# Reshaping a minibinder against ribosomal protein uL29

The target was uL29, a protein of the large ribosomal subunit, from Puniceicoccales.

Target sequence: MNAKEVAELSLAEIEKKIRDTRHELLELRLRKKTGQLEKSHLLKELRRDVARLETFATSKKKEAVASA

The site was a helical surface rich in lysine and arginine, broken by a few less polar patches. A 94-residue helical minibinder lay against it.

Starting binder: SRLEAVLEAFEENLKIVERYVEEADEDDEDLDDDIVDLLANAAYASLGGLRSSGDPVYEEARERIKELIEEAAEELGIESQVDRVFRRLEELLQ

Predicted complex (target, then binder):
Amino acid sequence: MNAKEVAELSLAEIEKKIRDTRHELLELRLRKKTGQLEKSHLLKELRRDVARLETFATSKKKEAVASA
Amino acid sequence: SRLEAVLEAFEENLKIVERYVEEADEDDEDLDDDIVDLLANAAYASLGGLRSSGDPVYEEARERIKELIEEAAEELGIESQVDRVFRRLEELLQ
Repeated sequence: MNAKEVAELSLAEIEKKIRDTRHELLELRLRKKTGQLEKSHLLKELRRDVARLETFATSKKKEAVASA
Repeated sequence: SRLEAVLEAFEENLKIVERYVEEADEDDEDLDDDIVDLLANAAYASLGGLRSSGDPVYEEARERIKELIEEAAEELGIESQVDRVFRRLEELLQ
């Protein structure tokens, strides 16, 4: 999901995606730790995806506070 | 102020990028492309409300964020790639 697509999501939608993606990361980390992960690049890609989602979530939270 | 709120949001986003770099696995290679993308995304996300509202502070916020990007790039070891970050940001803002 690219930056412009994330920007269109609501804060609640972004937070759900962060939670879901973090669960997927946990599963992949366990598979890597046990030698069962064939595509180690997936971890880096998901970590990048989480970081992107987190930046938009933070910005939307700050906008909400500033306008209150 | 709205400028201060945007800059605070961007500084928080920089901590997210720093964590991404710090938590890299030993076998991860070539993080530079991801750092460029994440810095541009952080700036784009932070400017979103000002950009869409037409607030005159927007241009000042852009300039201040570009200065912060230069400082962050030095800290993250990608100062030679700052122009890539600016180009990516401009593509998002167009």

The binder's first two helices and their acidic connecting loop followed the target from Lys44 to Glu63, with the loop also reaching target Lys32. Near the end of the binder, Leu92 rested against target Lys4.

All structures and outcomes here were computed rather than measured, with changes in binding reflecting how a structure prediction model rated each interface. Every round made three swaps in the binder and was compared with the working design, the best so far.

## Round 1

Tyrosine in place of Ala24, tryptophan in place of Leu31 and aspartate in place of Asn41 gave a design predicted to bind worse. Asp41 turned a hydrogen bond with target Arg52 into a salt bridge, but left target Phe56, and binder Asp37 lost its own bridge to that arginine. Trp31 only grazed target Lys44, where leucine had packed. The starting design was kept.

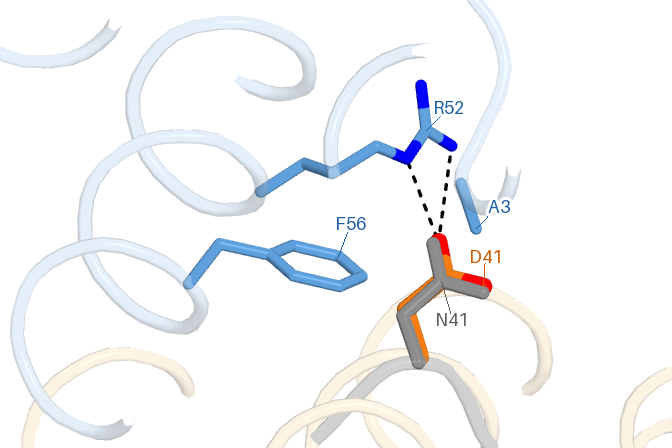
Aspartate in place of Asn41 near target Ala3, Arg52 and Phe56, with the old side chain gray, the new one orange and the target blue. In every panel, a dashed line is a polar contact in that particular model; the discussion ignores those that don't recur across predictions.

## Round 2

With glutamine in place of Tyr20, arginine in place of Asp25 and glutamine in place of Asp37, the binder was expected to be much weaker. The tyrosine had lain against target Arg47 and Arg48, whereas glutamine met only target Ala51. The aspartates' salt bridges to target Lys32 and Arg52 also vanished. Losing ring packing and charge pairing together probably explained the drop.

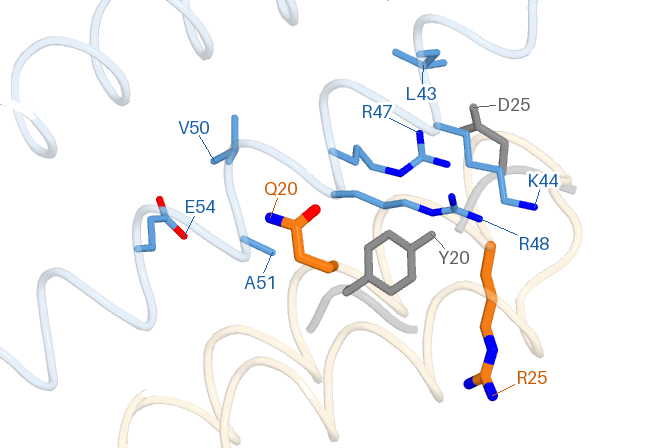
Glutamine in place of Tyr20 and arginine in place of Asp25, with target residues including Arg47, Arg48 and Ala51.

## Round 3

Serine in place of both Ala24 and Asn41, with alanine in place of Ser46, left predicted binding about the same. Ser41 gave up the contacts with target Arg52 and Phe56, while Ser24 hydrogen-bonded to target Arg47 and Ala46 made a backbone hydrogen bond with target Ser59. Gains and losses may have cancelled, and none of the swaps was kept.

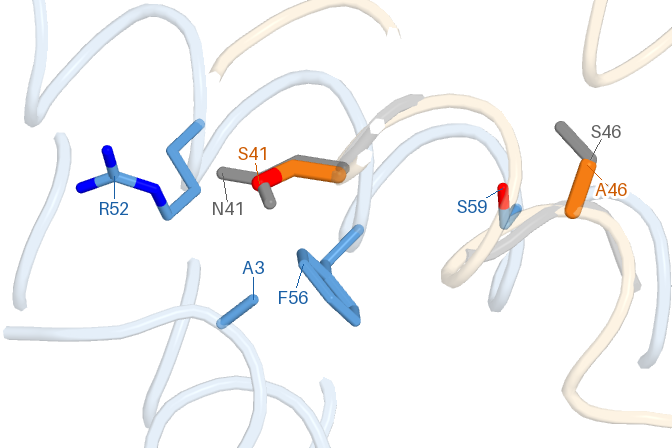
Serine in place of Asn41 and alanine in place of Ser46, near target Arg52, Phe56 and Ser59.

## Round 4

Aspartate in place of Ala9, threonine in place of Asp28 and valine in place of Leu38 were predicted to destabilize the complex severely. The binder could no longer be placed reliably, so there were no new contacts to read. The original residues had held target Lys62, the Lys44 and Arg47 pair, and the Ala51 patch respectively, so much of the interface had been disturbed at once.

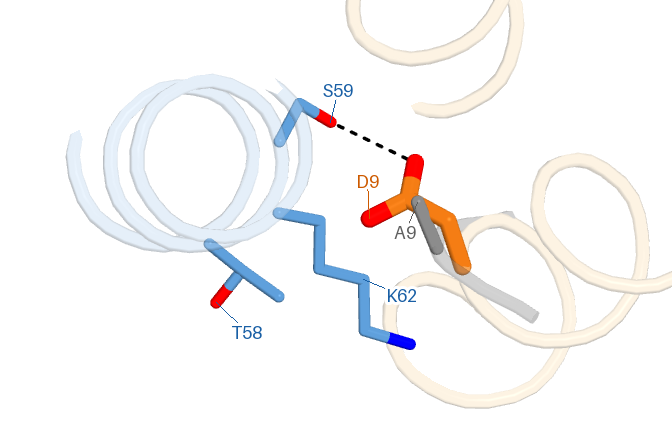
Aspartate in place of Ala9, with target Thr58, Ser59 and Lys62.

## Round 5

For arginine in place of Glu29, lysine in place of Asp37 and aspartate in place of Glu91, the predicted effect was negative. Lys37 abandoned the salt bridge with target Arg52 and sat near the like charge of target Arg48. Arg29 made a backbone hydrogen bond with target Lys44, but binder Asp28 and Leu31 stopped packing there. Added positive charge may have suited this basic stretch poorly, though neither new basic residue was tested alone.

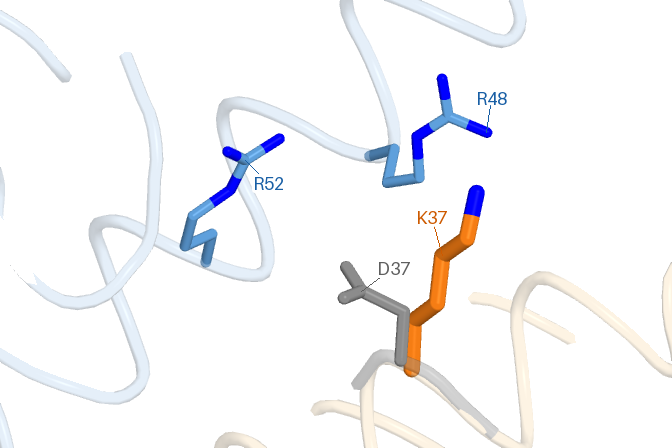
Lysine in place of Asp37, near target Arg48 and Arg52.

## Round 6

Serine in place of Asn41, leucine in place of Gly48 and arginine in place of Ser52 produced a binder predicted to bind better. Leu48 supplied a nonpolar side chain against target Ala7, and the binder's new Arg52 formed a salt bridge with target Glu8. Binder Tyr44 also reached target Ala7, and Leu92 reached target Ala3, while Ser41 made only glancing contact. A wider grip on the target's N-terminal helix was the likely benefit. This became the working design.

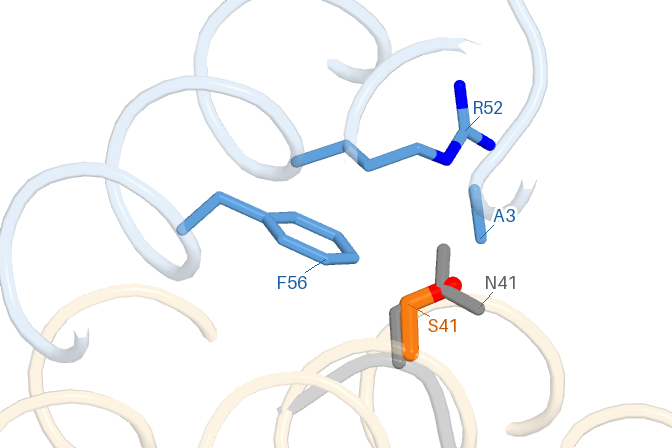
Serine in place of Asn41, near target Ala3, Arg52 and Phe56.

## Round 7

Lysine in place of Ser41, threonine in place of Ala45 and alanine in place of Leu92 were predicted to make binding far worse. Lys41 brought positive charge close to target Arg52, and Ala92 no longer reached target Ala3 or Lys4. Thr45 hydrogen-bonded to target Thr55 and Ser59, but binder Asn13 lost its bonds to those same residues, suggesting competition for partners.

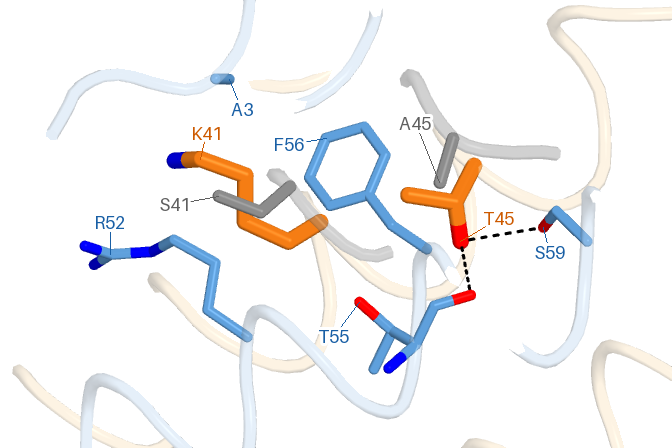
Threonine in place of Ala45 and lysine in place of Ser41, with target Ala3, Arg52, Thr55, Phe56 and Ser59.

## Round 8

A much weaker binder was expected from asparagine in place of Asp27, methionine in place of Ala45 and glutamate in place of Ser46. Met45 spread across target Ala7, Phe56 and Lys60 but lost the backbone bond with target Ser59, which Glu46 now engaged. Both loop bridges to target Lys32 disappeared. The extra bulk may have shifted how the helices sat.

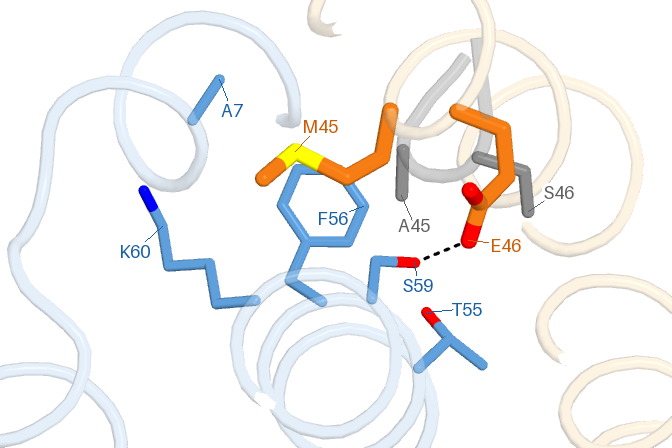
Methionine in place of Ala45 and glutamate in place of Ser46, near target Ala7, Phe56, Ser59 and Lys60.

## Round 9

Tyrosine in place of Ala24, glutamate in place of Asp37 and tryptophan in place of Leu92 had a strongly negative predicted effect. Glu37 kept the bridge to target Arg52, and Trp92 still covered target Ala3 and Lys4, though without the backbone hydrogen bond. Binder Asp28, Asp34 and Leu38 each lost contact with a target arginine. The modest local changes did not readily explain so large a fall.

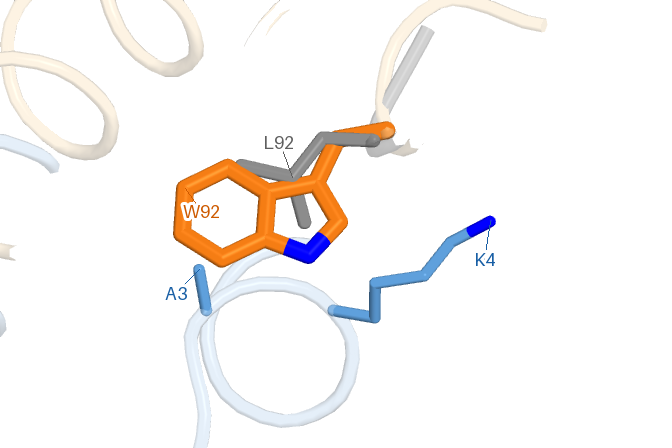
Tryptophan in place of Leu92, beside target Ala3 and Lys4.

## Round 10

The complex was predicted to be destabilized by glycine in place of Asp25, asparagine in place of Asp28 and valine in place of Leu92. Both loop positions let go of the target, surrendering salt bridges to its Lys32 and Arg47, although binder Glu23 picked up the latter. The shorter Val92 reached target Lys4 but not Ala3. Either loss could have contributed.

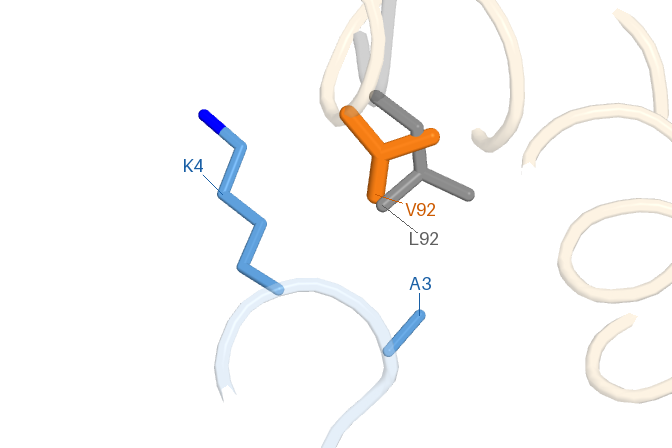
Valine in place of Leu92, beside target Ala3 and Lys4.

## Round 11

Isoleucine in place of Arg51, arginine in place of Glu67 and methionine in place of Leu68 were predicted to stabilize the complex. None of these positions made lasting contact with the target, before or after. Binder Arg52 gained a hydrogen bond to the backbone of target Ala7, while also coming near target Lys60. Any benefit was presumably indirect, perhaps through the binder's own helix packing. These swaps joined the working design.

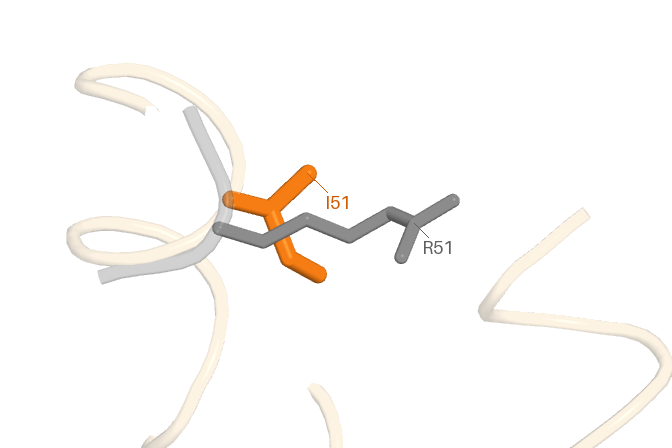
Isoleucine in place of Arg51, with no target residue close enough to be drawn.

## Round 12

With arginine in place of Ala24, tryptophan in place of Asp27 and leucine in place of Tyr44, the design was predicted to bind worse. Trp27 offered nothing to replace the salt bridge with target Lys32. Leu44 still met target Phe56 but no longer Ala7, suggesting that the longer aromatic side chain had helped span the two.

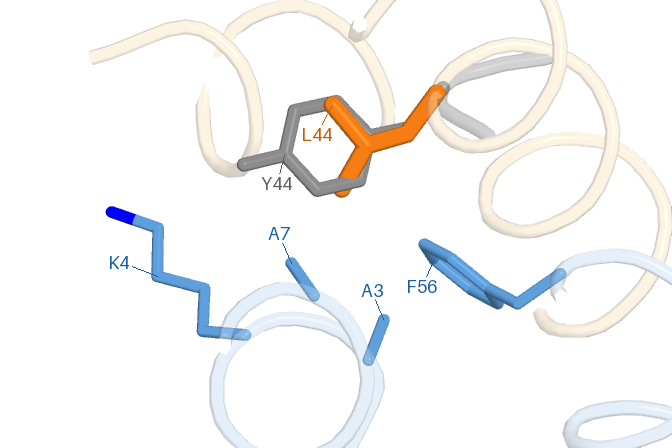
Leucine in place of Tyr44, with target Ala3, Lys4, Ala7 and Phe56.

## Round 13

Valine in place of Ile16, tryptophan in place of Leu38 and threonine in place of Ala45 were expected to give a far weaker binder. No dependable binding arrangement emerged. Ile16 and Leu38 had flanked target Ala51, and Ala45 had sat against target Phe56. Shrinking one side chain while enlarging the others plausibly spoiled a close fit.

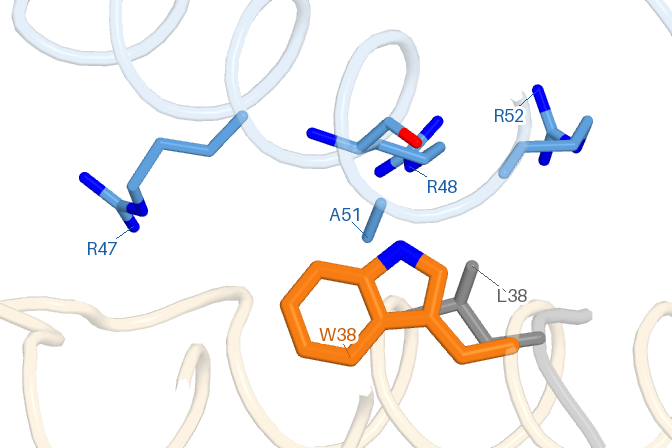
Tryptophan in place of Leu38, with target Arg47, Arg48, Ala51 and Arg52.

## Round 14

The predicted effect of lysine in place of Glu12, glycine in place of Glu23 and tyrosine in place of Asp27 was negative. Lys12 still lay against target Thr58, but now faced target Lys62 with a like charge. Tyr27 lost the bridge to target Lys32. Binder Glu8 paired with target Lys62, apparently without making up the difference.

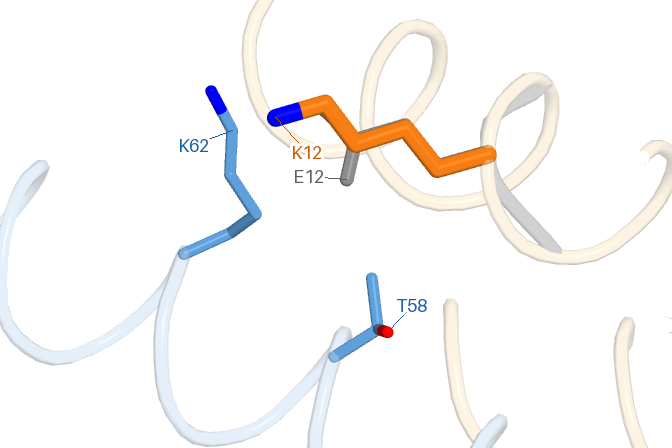
Lysine in place of Glu12, near target Thr58 and Lys62.

## Round 15

Glycine in place of Glu23, glutamine in place of Leu48 and glutamate in place of Leu92 left the design predicted to bind far worse. Gln48 stayed against target Ala7 and hydrogen-bonded to its backbone. Glu92, despite a charge complementary to target Lys4, scarcely reached it or Ala3. This end of the site seemed to prefer nonpolar packing.

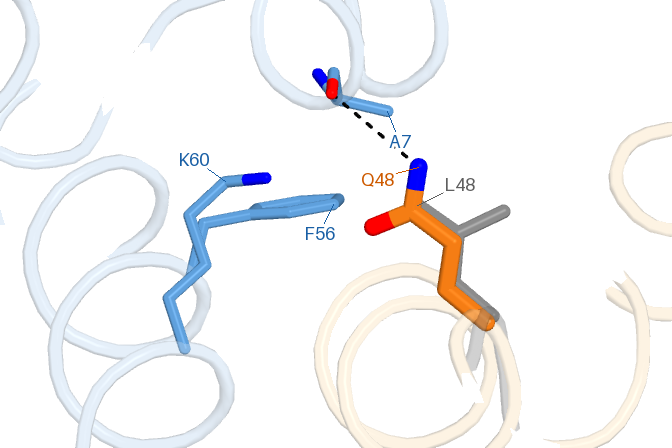
Glutamine in place of Leu48, with target Ala7, Phe56 and Lys60.

## Round 16

Predicted binding was essentially unchanged by alanine in place of Ser46, tyrosine in place of Leu48 and isoleucine in place of Ala73. Tyr48 kept the contact with target Ala7 and hydrogen-bonded to target Glu8, while binder Arg52 lost both partners, which looked like an even trade. Ile73 lay away from the interface. The working design stayed as it was.

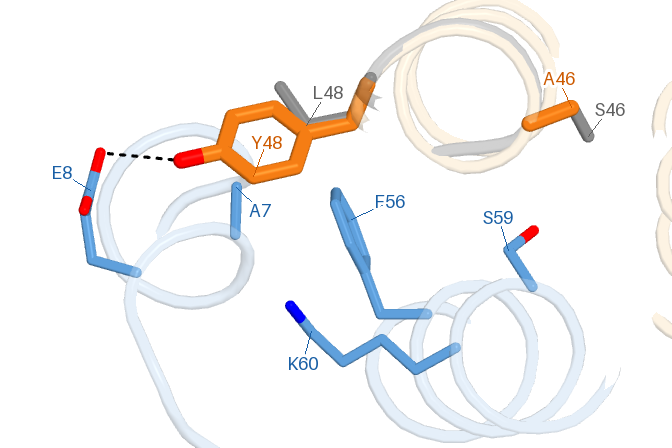
Tyrosine in place of Leu48 and alanine in place of Ser46, near target Ala7, Glu8 and Ser59.

## Round 17

Glutamine in place of both Glu8 and Glu12, with asparagine in place of Asp28, gave a binder expected to be weaker. Gln12 and Asn28 still lay against target Thr58 and Lys44, but lost their salt bridges to target Lys62 and Arg47. Because the amides roughly preserved shape, the missing charge was the likeliest cause.

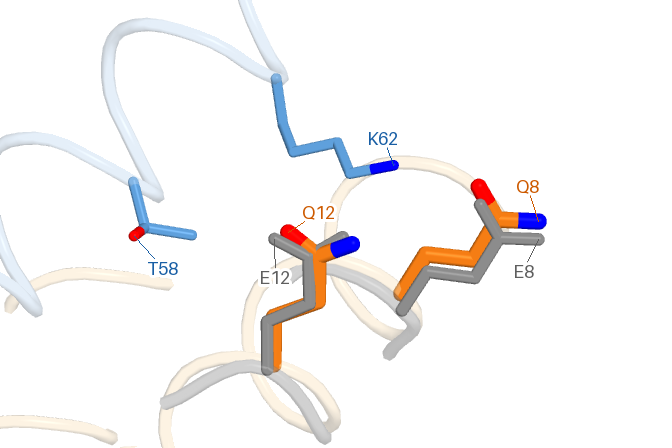
Glutamine in place of Glu12 and of Glu8, near target Thr58 and Lys62.

## Round 18

Glutamate in place of both Asn13 and Asp27, with lysine in place of Asp37, made little difference to predicted binding. Glu13 kept hydrogen bonding to target Ser59 and added contact with target Thr58, and Glu27 preserved the bridge to target Lys32. Lys37 again sat near target Arg48, so its cost was either small or offset here. These swaps were not kept.

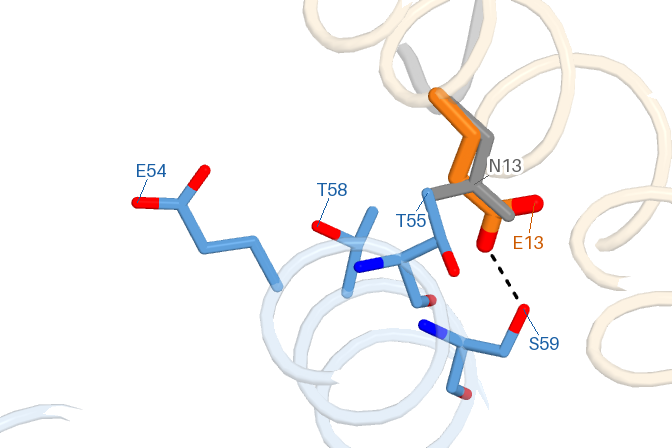
Glutamate in place of Asn13, with target Glu54, Thr55, Thr58 and Ser59.

## The final design

The best design came from round 11 and was predicted to bind far better than the start, with a confidently modelled interface. It carried Ser41, Leu48 and Arg52 from round 6, plus Ile51, Arg67 and Met68.

Final binder: SRLEAVLEAFEENLKIVERYVEEADEDDEDLDDDIVDLLASAAYASLLGLIRSGDPVYEEARERIKRMIEEAAEELGIESQVDRVFRRLEELLQ

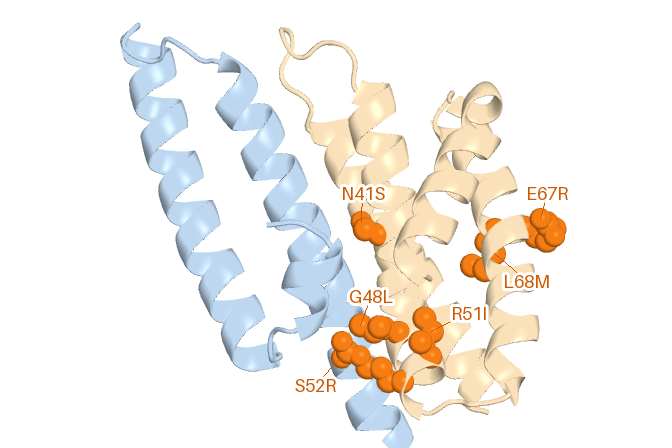
The whole final complex, with the target pale blue, the binder pale orange and the side chains that differ from the start as orange spheres.

## What this target wants

Swaps always came in groups, so these preferences are inferences. The predictions favored a closely fitted middle, with binder Ile16 and Leu38 around target Ala51, Tyr20 against target Arg47 and Arg48, a small Ala45 at target Phe56, and a hydrogen-bonding residue at position 13 for target Ser59.

Around that middle, they favored acids at binder positions 12, 25, 27 and 28, facing target Lys62, Lys32 and Arg47. Binder Asp34, paired with target Lys44 and Arg48, was never varied, and the evidence for Asp37 was mixed.

On the target's N-terminal helix, the models favored binder Tyr44, leucine or tyrosine at 48, Arg52 reaching target Glu8, and leucine at 92, where every replacement accompanied weaker predicted binding.

The predictions argued against enlarging Ala45, resizing the central hydrophobic residues, and neutralizing or reversing the acids of the first helix and loop that pair with the target.